Mutating a nanobody against a VCBS repeat-containing protein

The target, from a Gemmatimonadota bacterium: MTSRAFLLPAVLVLLASTVRAQWASRSSAVPLWADSALTKAGFWAGYDFTSRVSPEIAYGDLDGDGLWDIALGIVDKAGRRHGVAIVNQIDRSVHILGAGKPLANGRVEFSDWSLAELLGYRAGVRVLDWHASGWFVWNGQTYVWVQDSE

The starting nanobody: QVQLVETGGGLVQAGGSLRLSCAASGSTFLIYAVGWFRQAPGKEREFVATIRFSNDKTYYADSVKGRFTISRDNGKNMVYLQMHSLKPEDTAIYYCAAVQYSPTDPNMMTLYWGQGTQVTVSS

Folding the sequences together gives this model.
Amino acid sequence: MTSRAFLLPAVLVLLASTVRAQWASRSSAVPLWADSALTKAGFWAGYDFTSRVSPEIAYGDLDGDGLWDIALGIVDKAGRRHGVAIVNQIDRSVHILGAGKPLANGRVEFSDWSLAELLGYRAGVRVLDWHASGWFVWNGQTYVWVQDSE
Amino acid sequence: QVQLVETGGGLVQAGGSLRLSCAASGSTFLIYAVGWFRQAPGKEREFVATIRFSNDKTYYADSVKGRFTISRDNGKNMVYLQMHSLKPEDTAIYYCAAVQYSPTDPNMMTLYWGQGTQVTVSS
Repeated sequence: MTSRAFLLPAVLVLLASTVRAQWASRSSAVPLWADSALTKAGFWAGYDFTSRVSPEIAYGDLDGDGLWDIALGIVDKAGRRHGVAIVNQIDRSVHILGAGKPLANGRVEFSDWSLAELLGYRAGVRVLDWHASGWFVWNGQTYVWVQDSE
Repeated sequence: QVQLVETGGGLVQAGGSLRLSCAASGSTFLIYAVGWFRQAPGKEREFVATIRFSNDKTYYADSVKGRFTISRDNGKNMVYLQMHSLKPEDTAIYYCAAVQYSPTDPNMMTLYWGQGTQVTVSS
């Protein structure tokens, strides 16, 4: 447990805590490390979580390092476009998929997805919004789109 | 771009062995990985095995670990699936699949599918 609590105001706050009930209710399943990473990346200036992306949250080893990463349903504030944010646990990097960023076929958003393995490689983000869509898969440096040719 | 042709399917008795081949032709540069999937009637296509071309690292579905081996020829675009200890549950159409980087967009790959080859394991 890493966050600091206000219980120790002048000295030490080892718990941020748990995170304020308000933050917890907004992201009750989001661990403090991921919420902190999103905040440090400036995520909240452009994006929010949303229940309009299904599922809203999933956990898995998306970058293949043996640690659980988190994928979160999101919406961009400017255009109300839906997608997913991934926070990699190892380096706290934040990766935005869709939500206004280009995909294949001129699309900029998606709302229906799952964690799925591509070629047993590792779990990626499978987009389910249309037939023959694709996956976002970690290539060792970033999440890349893999288009299904069917 | 790439074309994939599977061969080696057939009828085999339970406990037997079979070797599938996948020949990749056409525009075969930038292949990232080649794998095998299978689909039984009424079921979803499921992952079987893959080999990554840069380092020959292999990955297997739990249901086939210890029984199946994926490999490729050095310097060729041939990928093999050696199957041992076959069970009736392995009966399916087996598809070769390849993931290939776009020559013009380093942030895009495409997954291509072969036509499939039937494997039938009788008891």

The site includes the target's Leu118 to Arg122, Trp135, and a strand from Val144 to Asp148 followed by Ser149 and Glu150. The binder's CDR3 pairs with that strand, backbone to backbone. Numbering is sequential along each chain. All structures and outcomes are computed, not measured.

What does A33V+R52I do? The binder's Ala33 in CDR1 grazes target Leu119, while Arg52 in CDR2 rests on target Tyr121, near Arg122. Predicted binding is stronger, and this design becomes the baseline. Val33 contacts Leu119 and Tyr121, and Ile52 still meets Tyr121. Relief of repulsion between the arginines may contribute, though the mutations are not tested separately.

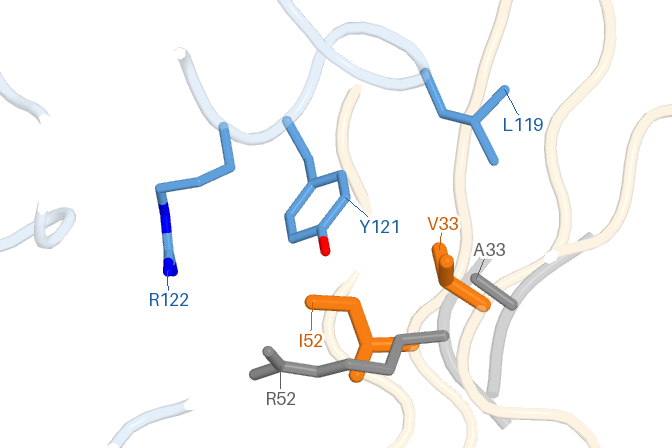
A33V+R52I, with old side chains gray, new ones orange, and target Leu119, Tyr121 and Arg122 blue. In every panel, a dashed line is a polar contact in that particular model; the text goes by what most predictions agree on, which may be fewer bonds.

What follows from V33A+N55D, which shortens the valine lying against target Leu119 and Tyr121 and replaces a CDR2 asparagine that has no lasting target contact? Predicted affinity rises, so the baseline now carries R52I+N55D. Ala33 only brushes Leu119, Asp55 finds no partner, and binder Thr50 regains the packing against Leu119 that it lost in the previous design. That recovery may help, but the contacts leave the cause open.

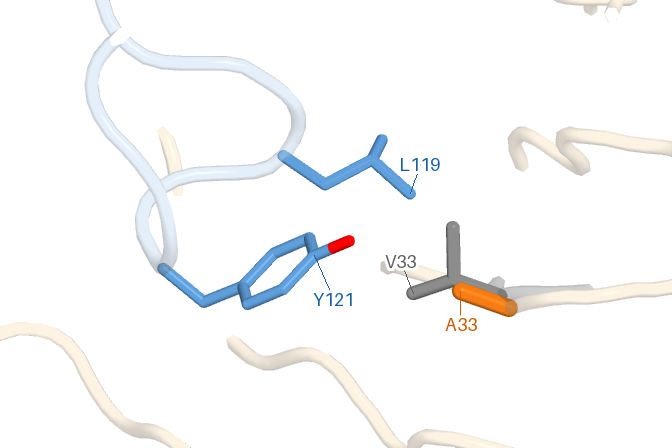
V33A beside target Leu119 and Tyr121.

How does Y32L+L111F fare? In the baseline, CDR1's Tyr32 skims target Tyr121, Trp138 and Asn139. CDR3's Leu111 lies against target Leu119, Trp135 and Asp148, with backbone hydrogen bonds to Gln147 and Ser149. The predicted loss is large, and no reliable binding arrangement emerges. A rigid ring may fit poorly in the leucine's space, although either mutation could be responsible.

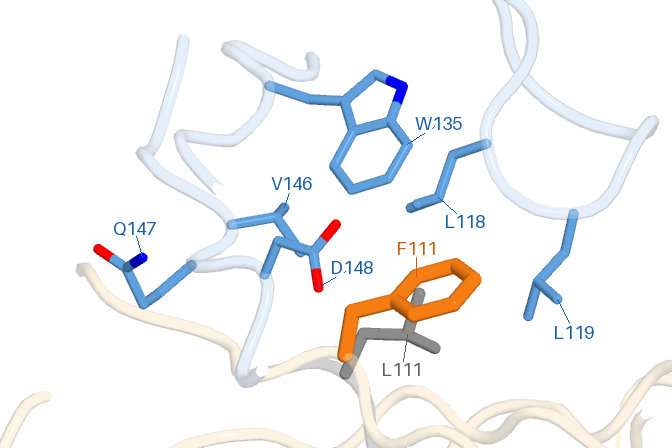
L111F near target Leu119, Trp135 and Asp148.

What about L111Y+Y112W, which changes the same leucine and its CDR3 neighbor, a tyrosine resting on target Ser149? This design is expected to be a much weaker binder. It cannot be placed on the target with confidence, so crowding of the paired strands by two larger side chains is only a guess.

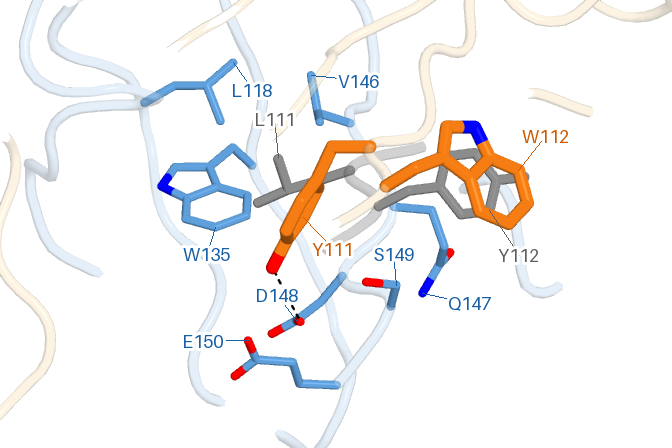
L111Y+Y112W with target Trp135, Asp148 and Ser149.

What happens with T110W+L111V, which shortens that leucine and enlarges a CDR3 threonine in light contact with target Gln147 and Ser149? Predicted affinity falls sharply. Trp110 packs against both residues, while Val111 keeps the backbone hydrogen bonds but loses the leucine's packing. Valine seems too short to reach target Trp135, though the tryptophan may carry its own cost.

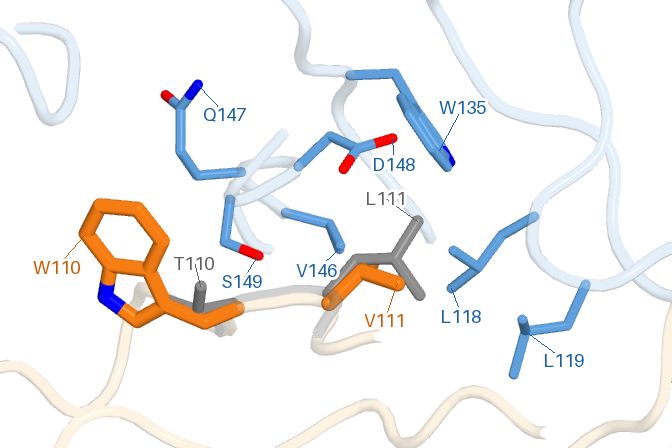
T110W+L111V with target Trp135, Gln147, Asp148 and Ser149.

What does Y32D do alone, replacing the CDR1 ring that skims target Tyr121, Trp138 and Asn139? The design is predicted to bind more tightly, and Y32D joins the baseline. Asp32 forms a salt bridge with target Arg122. Elsewhere, binder Asn107 gains contact with target Val144, and binder Tyr101 loses a hydrogen bond to target Asn139. A complementary charge probably offers more here than a loosely placed ring.

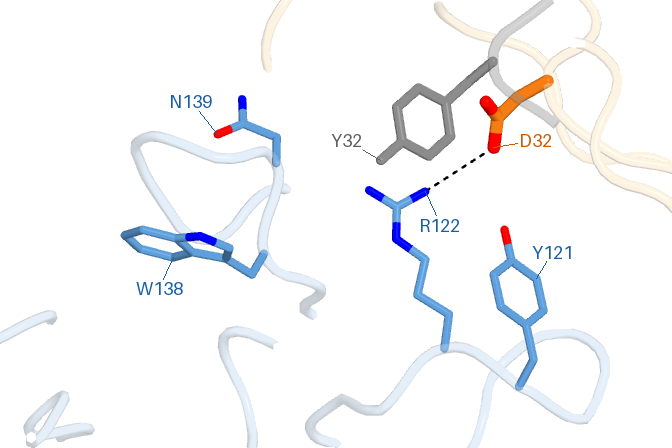
Y32D among target Tyr121, Arg122, Trp138 and Asn139.

How does T50L+M109Y compare? CDR2's Thr50 hydrogen-bonds to the backbone of target Leu119 and touches Leu119 and Tyr121. CDR3's Met109 lies against target Val146 and pairs with the backbone of Trp145 and Gln147. Predicted binding is far weaker, with no dependable structure to inspect. Leucine lacks threonine's hydroxyl and tyrosine is bulkier than methionine, so either could disturb the fit.

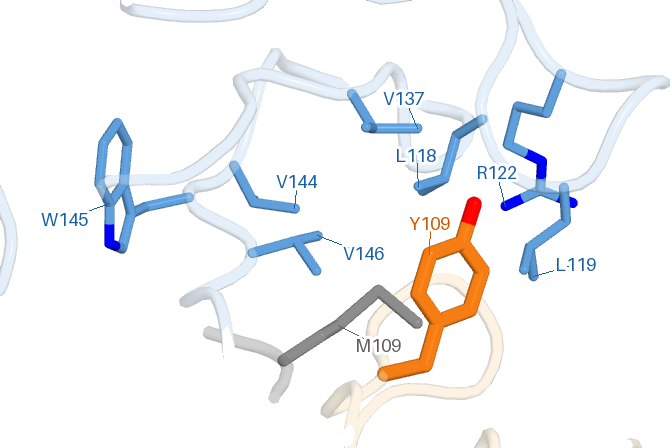
M109Y near target Val144, Trp145 and Val146.

What is the effect of L111E alone, where the binder's leucine now contacts target Trp135 and Asp148? Predicted affinity drops steeply, and the complex can no longer be modelled with confidence. The likely trouble is a negative charge placed beside Asp148, together with the loss of nonpolar contact with Trp135.

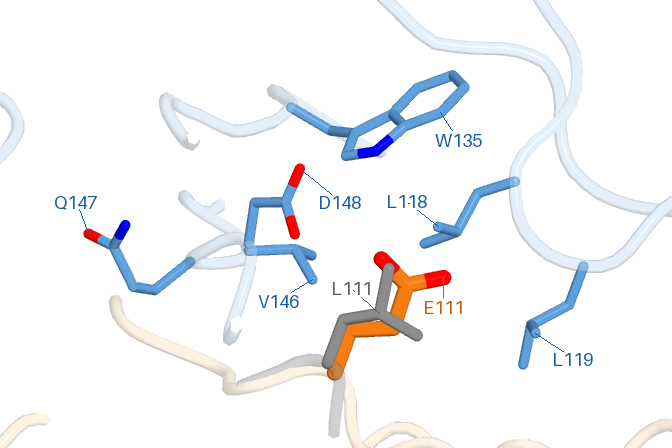
L111E beside target Trp135 and Asp148.

Does M108V matter, given that this CDR3 methionine touches target Ala104 and Gln147? Predicted binding is essentially unchanged, and the baseline keeps methionine. Val108 retains only the Ala104 contact, which suggests that packing against Gln147 from here adds little.

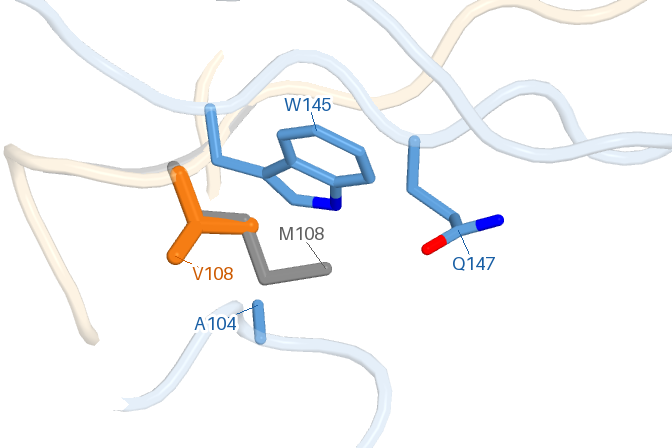
M108V with target Ala104, Trp145 and Gln147.

What comes of I52L+K57S in CDR2, where Ile52 meets target Tyr121 and Lys57 has no persistent partner? Predicted affinity stays about level, and neither mutation is kept. Leu52 also meets Tyr121 and Ser57 remains unengaged, so the two aliphatic side chains at 52 appear to do similar work.

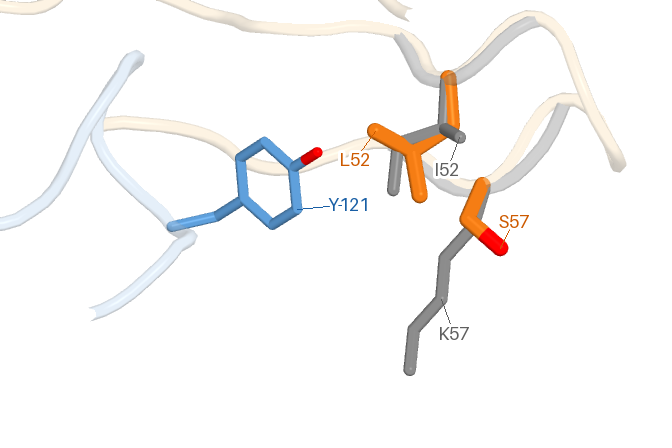
I52L+K57S with target Tyr121.

What does D32A+L111K bring, removing the binder's salt bridge to target Arg122 and replacing the leucine against target Trp135 and Asp148? The result is a large predicted loss. Ala32 makes no stable contact, while Lys111 preserves the leucine's contacts without forming a salt bridge to Asp148. Both the missing charge pair and the cost of partly burying lysine may contribute.

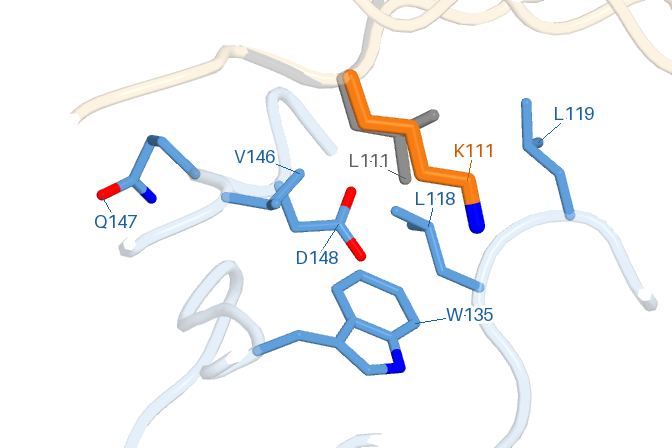
L111K beside target Trp135 and Asp148.

How does T50D+T110A turn out? Binder Thr50 contacts target Leu119 and Tyr121, and binder Thr110 grazes target Val146, Gln147 and Ser149. The design is predicted to bind much more weakly, and the nanobody shifts position. Asp50 hydrogen-bonds to the backbone of target Gly120 instead of Leu119 and loses Tyr121, while Ala110 remains peripheral. A charge beside nonpolar Leu119 is the likelier cause, though it is not isolated.

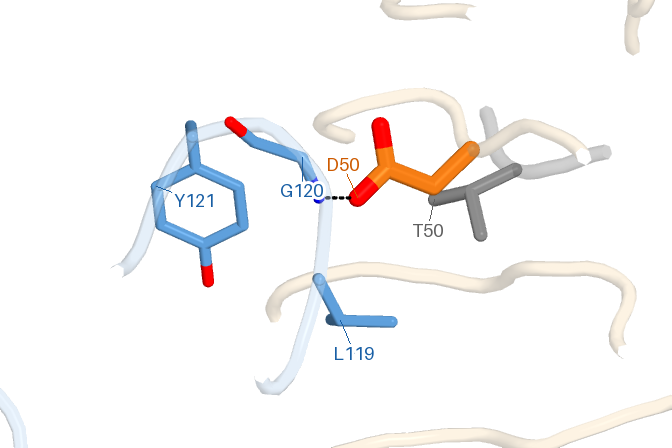
T50D with target Leu119, Gly120 and Tyr121.

What of A33P+V34A in CDR1, where both residues brush target Leu119 and Ala33 also brushes target Tyr121? Predicted binding is weaker. Pro33 packs against both and Ala34 stays marginal, but binder Asp32 loses its salt bridge and binder Val99 loses contact with Leu119. The mutations may reshape the loop at a cost that outweighs the added packing.

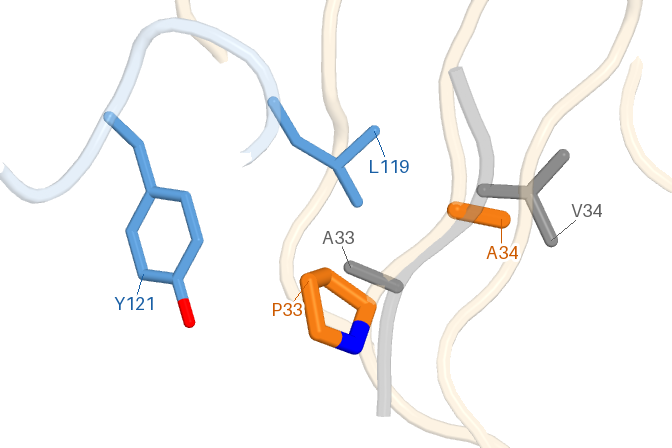
A33P+V34A near target Leu119 and Tyr121.

Where does N107Q+L111Q lead? CDR3's Asn107 touches target Val144 and pairs with the backbone of Trp145, while binder Leu111 sits against target Trp135 and Asp148. Predicted affinity falls. Gln107 reproduces the asparagine's contacts, but Gln111 keeps only its backbone hydrogen bonds, making lost packing a plausible explanation.

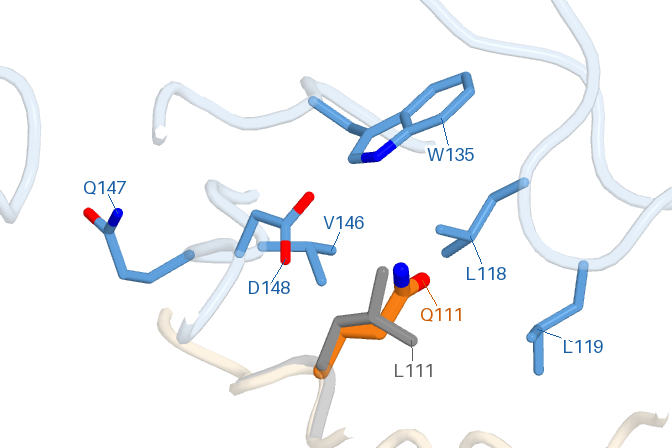
L111Q beside target Trp135 and Asp148.

What results from M108Y+L111R, replacing the binder's methionine against target Ala104 and Gln147 and its leucine against target Trp135 and Asp148? This design is expected to be a weaker binder. Tyr108 adds contact with target Trp145, and Arg111 reaches target Leu118 and forms a salt bridge with Asp148. However, binder Asp32 loses its bridge, and binder Trp113 no longer packs against target Glu150. These losses may outweigh the local gains.

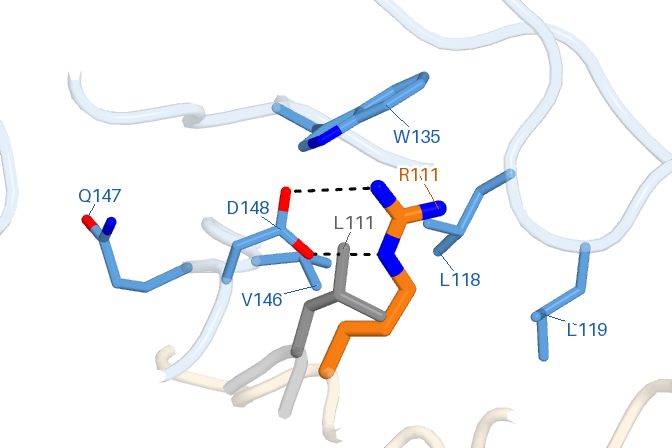
L111R with target Leu118, Trp135 and Asp148.

The best design carries Y32D+R52I+N55D and is predicted to bind far more tightly than the starting nanobody: QVQLVETGGGLVQAGGSLRLSCAASGSTFLIDAVGWFRQAPGKEREFVATIIFSDDKTYYADSVKGRFTISRDNGKNMVYLQMHSLKPEDTAIYYCAAVQYSPTDPNMMTLYWGQGTQVTVSS

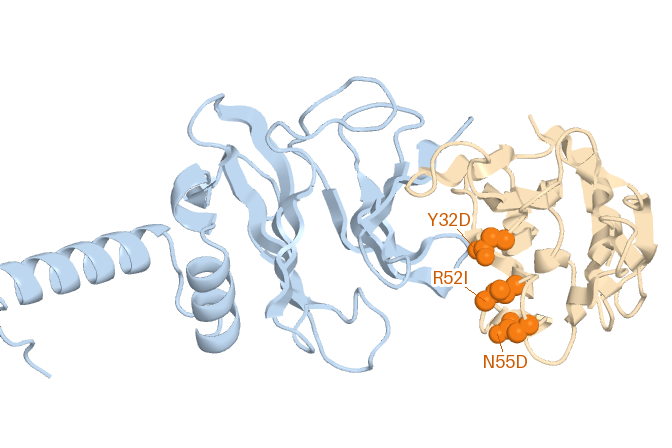
The final complex, with the target pale blue, the binder pale orange and the Y32D+R52I+N55D side chains as orange spheres.

The predictions favor a binder whose CDR3 backbone, at positions 107, 109 and 111, pairs with target Trp145, Gln147 and Ser149, with Met109 against target Val146 and Leu111 against target Trp135. Every design replacing that leucine shows a predicted loss, although only glutamate is tested alone. Around target Leu119 and Tyr121, they favor uncharged side chains: the binder's Phe37, Phe47, Tyr59 and Val99, a hydrogen-bonding Thr50, and isoleucine or leucine at 52.

Charge appears most useful where binder Asp32 meets target Arg122, while the untested framework residues Arg45 and Trp113 engage target Glu150 and Asp148. Binder positions 57 and 108 tolerate the smaller residues tried. The predictions argue against an acid at 111 and, less certainly, against replacing Thr50 or adding contacts at the expense of the Asp32 salt bridge.